Biochemist: The target is a phage ABA sandwich domain-containing protein from Brevibacillus: MTEQQIIETLATKVMGWEKRDLQELDYWYHDGKVICRRGNWNPLQNKADAWMIVKKLEQEFDAVCLMKEGEEWRFYVGRYDADEYEATAPTAQEAICNVAIKAVEATE

The starting antibody Fv, numbered sequentially along each chain, is: VH: DVQLQESGPSLVKPSQTLSLTCSVTGDSITSDQWSWIRKFPGNRLEYMGYVTYSGKAYYNPSLKSRISITRDTSKNQYYLDLNSVTTEDTATYYCANRPGSYWGQGTLVTVSA VL: DIVLTQSPATLSVTPGNSVSLSCRASQSNENNLHWYQQKSHESPRLLIKYGTMRRSGIPSRFRGRGRGTRFRLSINSVETEDFGMYFCQQYEGTLSTFGGGTKLEIK

Predicted starting complex, target first:
């Protein structure tokens, strides 16, 4: 997947947001509210954006763990007696996004 | 179906270097982190260190001047070198992925004159 | 450095009874605590990840509990195949340590 495809999957499949264009401007929308300009949300690079994904996953999983391991980060989510997803990456944001993508792809 | 197997000498003389190989099948060693763990007589386990996805290694501080963990991605193997061994290094040596879901069967290494 | 203290050192039980094994960490570490079983002449077998998450294929009689510094492994209705050593393990950054173990033996 390209970076753009990853961001769009996370916005739509994890956050439940939808695309909306208004007066030639591009937005993410949810529950009738503008969330942000689509280009201003990048959880692969921005820590606050990635943390929005963590908060969403905390609502869906029984265990959510983020760990720093030297120059790498590990992120884990799991449901009791069911599925789990884990990834390691150079940044916390990438580890979080990689796990979220694994979780969404497993349900498709 | 990831499998790990330790190989190397079962007897090493004091002051020599203990060298072990872990052969990994069923997955690429670049897709996980890989550890060495040893079990002493008396059932005490010690985590020795690991090598990352990129080949960087991290070591237990108690061993850091004596230990080297390296890998060869073309052979899908990783290695333990432990320098200047003494009889206190006599143990069963295990390779394992760092999360601990796959282990080798272990190899007993005795350090004796 | 996190020190893991396991108790009791030895636990004798009649098959069919339930037991609880303790692992205490000297410092809290985000539930990065894991449980292993090791039978004689076998490699360690991962049972529980992250304090409570039973690995696929592990019987449901094994249950992990706890958070912070106090963790327990319960075995409901112990079976003869359950006898052996049990270790807890914790990660802290690039470091990892094991507890001293609990031997589960037949009474």
């Amino acid at each position: 997947m390209t970076e753009q495809q990853i961001i769009e999957t996370l916005a739509t499949k994890v956050m439940g947001w939808e695309k909306r264009d208004l007066q030639e401007l591009d937005y993410w929308y949810h529950d009738g509210k503008v969330i942000c300009r689509r280009g201003n949300w990048n959880p692969l690079q921005n820590k606050a954006d990635a943390w929005m994904i963590v908060k969403k996953l905390e609502q869906e999983f029984d265990a959510v763990c983020l760990m720093k391991e030297g120059e790498e980060w590990r992120f884990y989510v799991g449901r009791y007696d069911a599925d789990e997803y884990e990834a390691t990456a150079p940044t916390a944001q990438e580890a979080i996004c990689n796990v979220a993508i694994k979780a969404v792809e497993a349900t498709e | 179906d990831v499998q790990l197997q330790e190989s190397g000498p079962s007897l090493v003389k004091p002051s020599q270097t203990l060298s072990l190989t872990c052969s990994v099948t069923g997955d690429s060693i670049t897709s996980d982190q890989w550890s060495w763990i040893r079990k002493f007589p008396g059932n005490r386990l010690e985590y020795m260190g690991y090598v990352t996805y990129s080949g960087k290694a991290y070591y237990n501080p108690s061993l850091k001047s004596r230990i080297s963990i390296t890998r060869d991605t073309s052979k899908n193997q990783y290695y333990l070198d432990l320098n200047s061994v003494t009889t206190e290094d006599t143990a069963t040596y295990y390779c394992a992925n760092r999360p601990g879901s796959y282990w080798g069967q272990g190899t007993l290494v005795t350090v004796s004159a | 450095d996190i020190v893991l203290t396991q108790s009791p050192a030895t636990l004798s039980v009649t098959p069919g009874n339930s037991v609880s094994l303790s692992c205490r960490a000297s410092q809290s570490n985000e539930n990065n605590l894991h449980w292993y079983q090791q039978k004689s002449h076998e490699s360690p077998r991962l049972l529980i990840k992250y304090g409570t998450m039973r690995r696929s294929g592990i019987p449901s009689r094994f249950r992990g509990r706890g958070r912070g510094t106090r963790f327990r492994l319960s075995i409901n209705s112990v079976e003869t195949e359950d006898f052996g050593m049990y270790f807890c393990q914790q990660y802290e950054g690039t470091l990892s340590t094991f507890g001293g173990g609990t031997k589960l033996e037949i009474k």

Structural biologist: All structures here are models, and the binding effects estimated from them have not been tested experimentally.

Biochemist: The first step is M53W in the light chain (LC), where methionine lies against target A63, Y76, G78, R79 and Y80. What happens?

Structural biologist: It is predicted to diminish binding sharply. No reliable pose emerges; the rigid indole probably cannot fit where flexible methionine does.

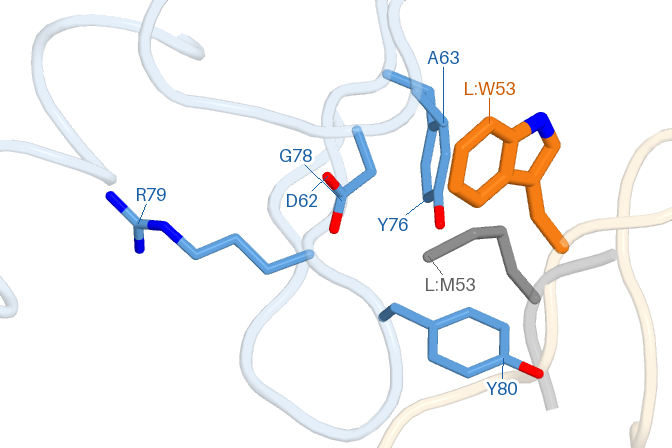
LC M53W near target A63, Y76 and Y80, with the old side chain gray, the new orange and target residues blue. Here and below, any dashes link polar atoms that lie close in one sampled model; a bond that most other predictions lack is treated as absent in the text.

Biochemist: And LC N32Y + Y50N? N32 grazes target M67, while Y50 rests on target C65, M67 and Y76 and hydrogen-bonds to E86.

Structural biologist: The pair is expected to reduce affinity greatly. The complex becomes uncertain, perhaps through losing the ring at LC 50, though either change could be responsible.

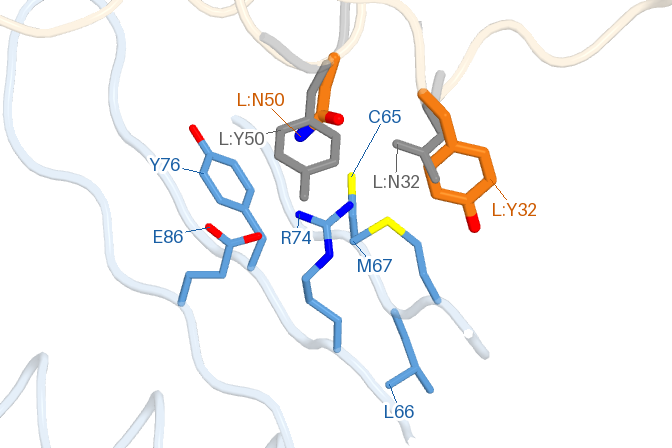
LC N32Y + Y50N beside target C65, M67, Y76 and E86.

Biochemist: In the heavy chain (HC), T52 sits against target E72. What about T52S?

Structural biologist: That is predicted to boost binding and becomes the running best. Serine only brushes E72, so added contact is no explanation; dropping the methyl may ease crowding.

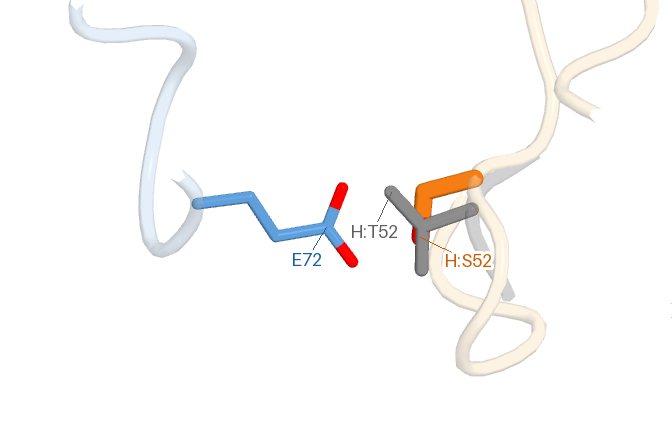
HC T52S beside target E72.

Biochemist: Next is HC Q33I + LC Y50F. The glutamine hydrogen-bonds to target E72 and R74, the tyrosine to target E86.

Structural biologist: Together they are expected to reduce affinity severely. Isoleucine merely skims target E69 and E72, while phenylalanine still lies on C65, M67 and Y76. The lost hydrogen bonds are a plausible cause.

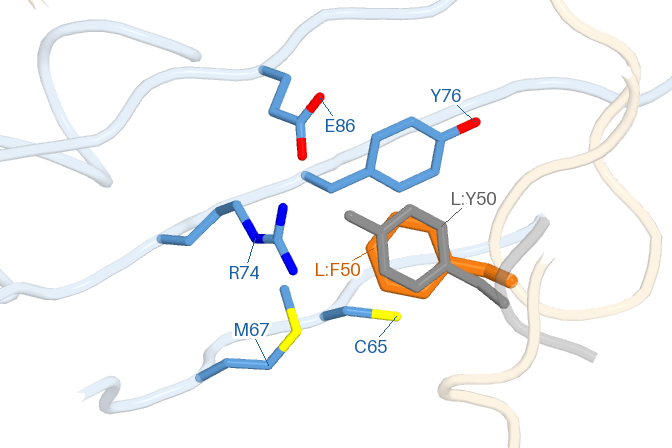
LC Y50F among target C65, M67, Y76 and E86.

Biochemist: What about HC Q33Y + Y53K? Besides that same glutamine, it replaces a tyrosine touching target E72 and T88.

Structural biologist: Predicted binding hardly moves, so neither is kept. HC Y33 hydrogen-bonds to target E72 and touches T88, and HC K53 hydrogen-bonds to T88. Contacts appear elsewhere, but LC Y50 leaves target M67, so gains and losses may cancel.

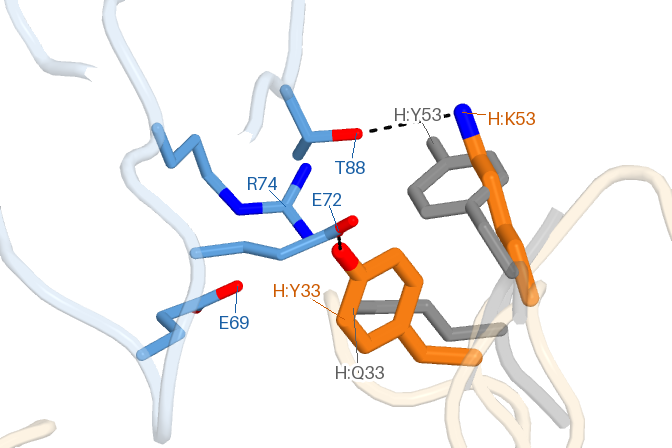
HC Q33Y + Y53K near target E72, R74 and T88.

Biochemist: LC G93 lightly touches target K68 and E69. How does G93N fare?

Structural biologist: It is expected to enhance affinity and is carried forward. Asparagine hydrogen-bonds to the backbone of target G70, probably anchoring that loop. LC N31, N32 and T52 also engage target V64, C65 and Y80, respectively, although HC Q33 loses its bond to E72.

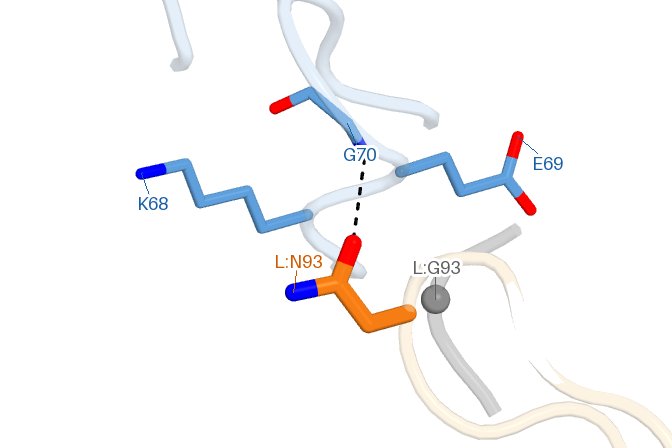
LC G93N beside target K68, E69 and G70.

Biochemist: Suppose that asparagine, bonded to target G70, becomes arginine: LC N93R.

Structural biologist: A large reduction in affinity is expected. Arginine only skirts target K68, E69 and G70, and HC Q33 bonding to E72 and R74 does not compensate. A short amide seems better matched to this backbone.

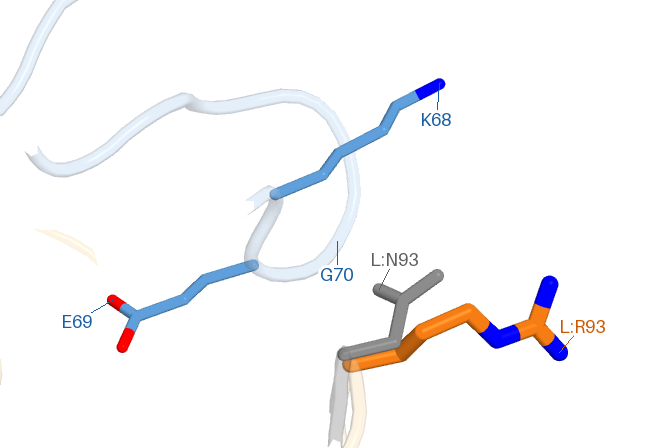
LC N93R near target K68, E69 and G70.

Biochemist: LC R54 forms a salt bridge with target D81. What does R54Y do?

Structural biologist: It is predicted to diminish binding strongly, despite extra HC hydrogen bonds. Tyrosine touches D81 but cannot pair with its charge, which is probably costly. LC N31 and N32 also release target V64 and C65.

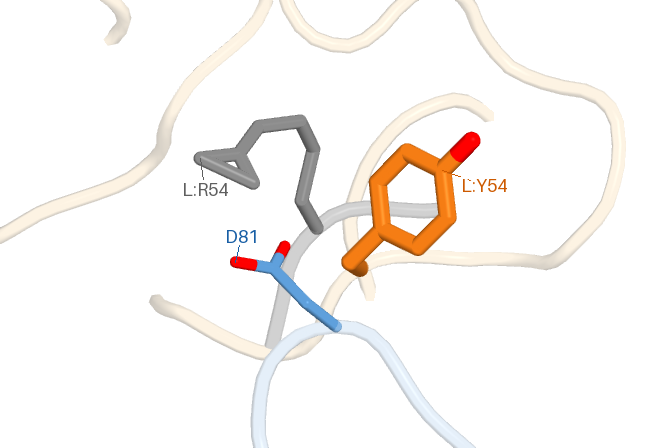
LC R54Y beside target D81.

Biochemist: And LC Y91H, where tyrosine just reaches target M67?

Structural biologist: Expected affinity is about the same, and tyrosine stays. Histidine makes no lasting target contact, though neighboring loops gain some. There was apparently little to lose here.

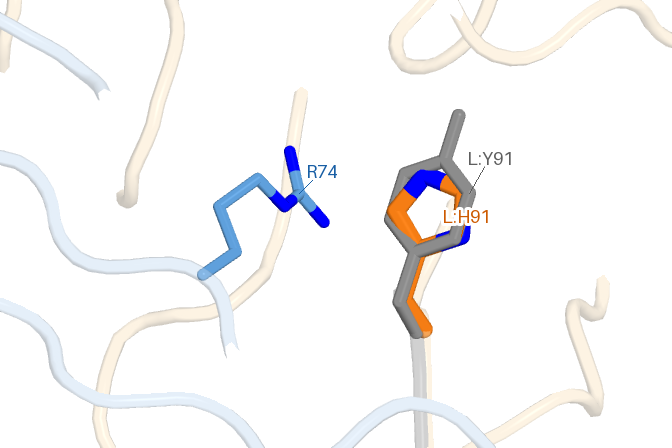
LC Y91H near target R74.

Biochemist: What about LC Y50F alone? The tyrosine now lies on target C65 and Y76 and hydrogen-bonds to R74 and E86.

Structural biologist: Predicted binding is essentially unchanged, and the running best stands. Phenylalanine covers target C65, M67 and Y76, so the hydroxyl looks dispensable. That points toward HC Q33I in the earlier pair, although the background differs.

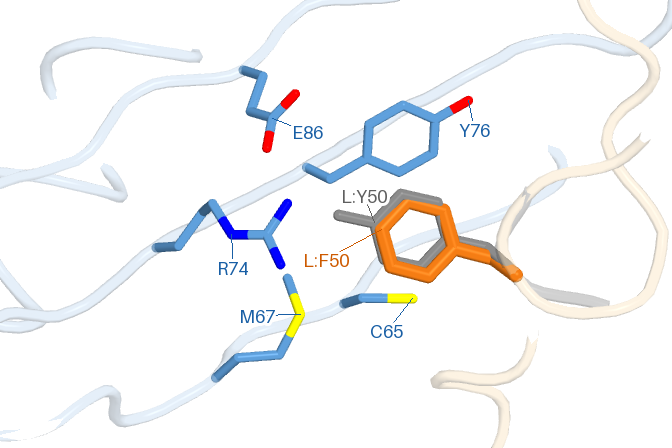
LC Y50F among target C65, M67, R74, Y76 and E86.

Biochemist: Now HC D32R + Y53H. D32 has no stable target contact, and Y53 leans on target E72 and T88.

Structural biologist: This step is predicted to boost binding, and both changes join the running best. Histidine keeps those contacts and adds a hydrogen bond to target E72, as does HC Q33. HC R32 finds no steady partner, but its charge might suit this acidic surface. Neither change can take sole credit.

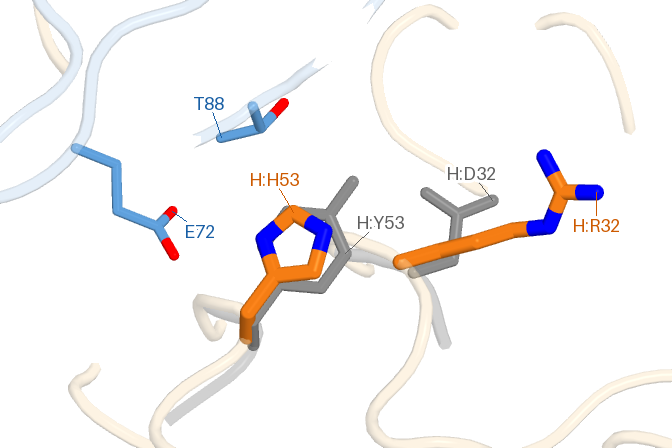
HC D32R + Y53H with target E72 and T88.

Biochemist: How about LC R54E, at the salt bridge to target D81?

Structural biologist: It is expected to reduce affinity. Glutamate puts a negative charge beside D81, presumably turning attraction into repulsion.

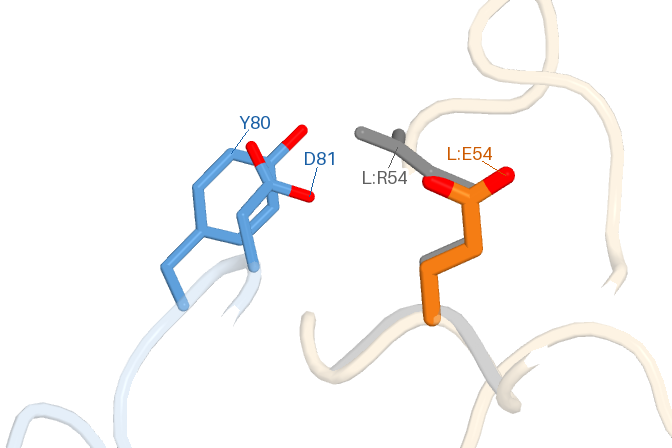
LC R54E near target Y80 and D81.

Biochemist: HC S52 makes only glancing contact with target E72. What follows from S52K?

Structural biologist: Binding is predicted to diminish drastically, and no dependable pose is found. Despite the nearby acid, lysine is probably too long, consistent with serine outperforming threonine.

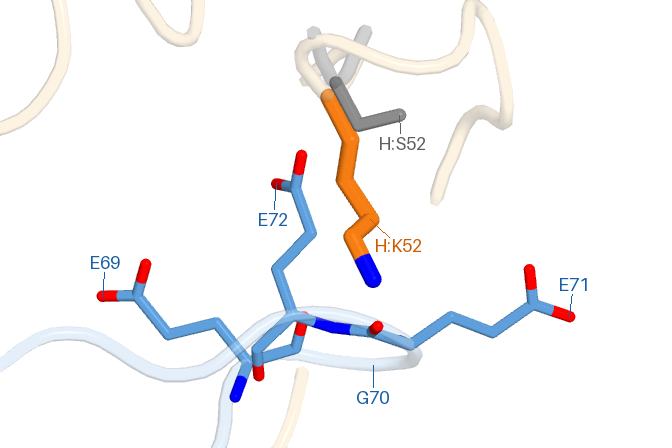
HC S52K laid onto the earlier design's pose, near target E69, G70, E71 and E72.

Biochemist: Consider HC Q33Y + LC M53F. The glutamine now bonds to target E69 and E72, and the methionine still nestles among target A63, Y76 and G78 through Y80.

Structural biologist: The combination is expected to reduce affinity greatly, leaving no trustworthy pose. Since HC Q33Y was tolerated in another pair and LC M53W was not, I suspect the phenylalanine, but this step does not isolate it.

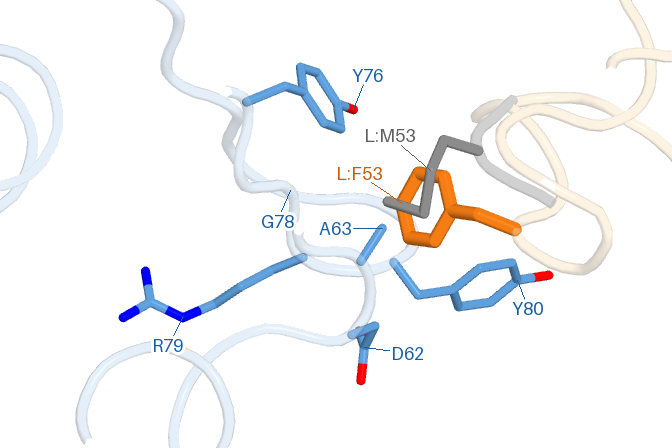
LC M53F near target A63, Y76 and Y80.

Biochemist: LC Y91 now rests on target M67. What about Y91R?

Structural biologist: No appreciable shift in binding is predicted, so it is not adopted. Arginine approaches target R74 while HC R98 leaves it, perhaps exchanging one repulsion for another.

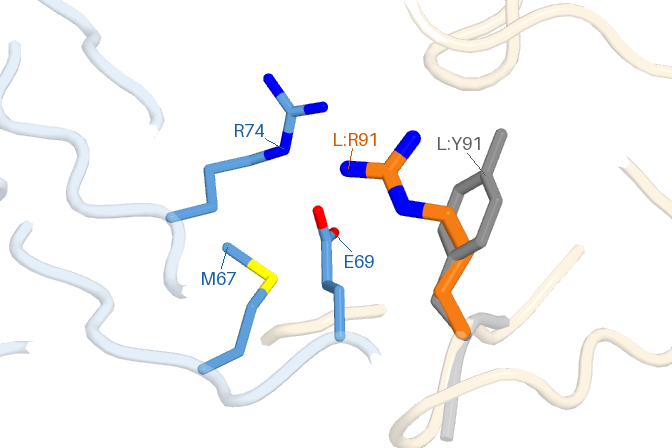
LC Y91R near target M67, E69 and R74.

Biochemist: HC Y58 lies against target G70 and hydrogen-bonds to the E71 backbone. How does Y58T do?

Structural biologist: A steep drop in affinity is expected. Threonine has no persistent target contact, HC R98 loses its salt bridge to target E69, and LC N93 its bond to G70. The tyrosine may hold this loop in place for its neighbors.

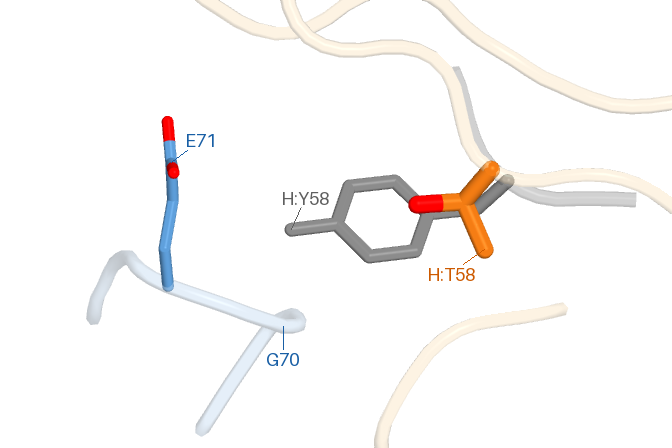
HC Y58T beside target G70 and E71.

Biochemist: And HC H53N + LC Y91D? The histidine bonds to target E72 and touches T88, while the tyrosine contacts target M67.

Structural biologist: They are predicted to diminish binding substantially. Asparagine still touches target E72 and T88, bonding to E72 through its own backbone. Aspartate sits near target E69, and LC N93 loses its G70 bond. Because LC 91 tolerated histidine and arginine, repulsion between acids is plausible, though HC H53N may contribute.

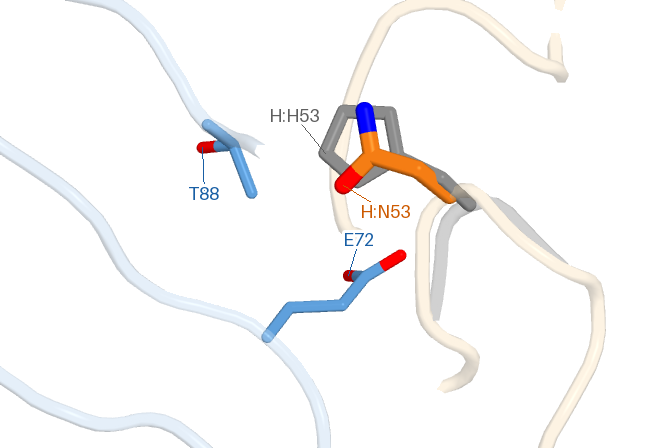
HC H53N beside target E72 and T88.

Biochemist: Which design comes out best overall?

Structural biologist: HC D32R + T52S + Y53H with LC G93N, which is expected to enhance affinity greatly over the start: VH: DVQLQESGPSLVKPSQTLSLTCSVTGDSITSRQWSWIRKFPGNRLEYMGYVSHSGKAYYNPSLKSRISITRDTSKNQYYLDLNSVTTEDTATYYCANRPGSYWGQGTLVTVSA VL: DIVLTQSPATLSVTPGNSVSLSCRASQSNENNLHWYQQKSHESPRLLIKYGTMRRSGIPSRFRGRGRGTRFRLSINSVETEDFGMYFCQQYENTLSTFGGGTKLEIK

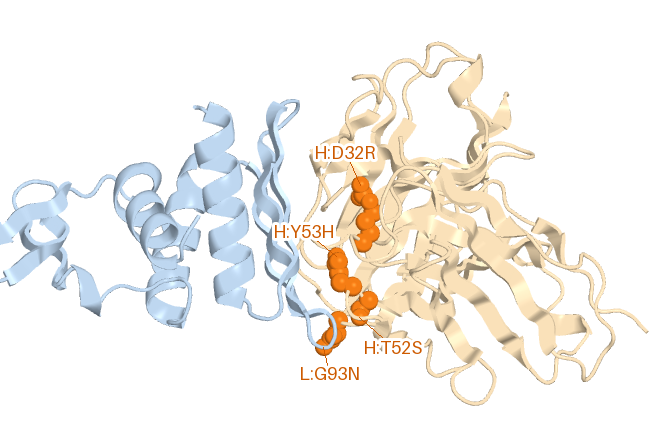
The final complex, with the target pale blue, the binder pale orange and side chains differing from the start as orange spheres.

Biochemist: So what does this target want from a binder?

Structural biologist: Over the target's strands, the predictions favor flexible methionine at LC 53 against A63 and Y76, and an aromatic ring at LC 50 against C65 and Y76. They favor arginine at LC 54 for target D81, and HC Y58 and LC N93 for the backbone of the target's G70–E71 loop. Around target E72, they prefer a small serine at HC 52 and hydrogen-bonding side chains at HC 33 and 53, with HC H53 accompanied by R32.

They argue against bulk at HC 52 or LC 93, rings at LC 53, shortening HC 58, removing the positive charge at LC 54 and, less certainly, placing an acid at LC 91.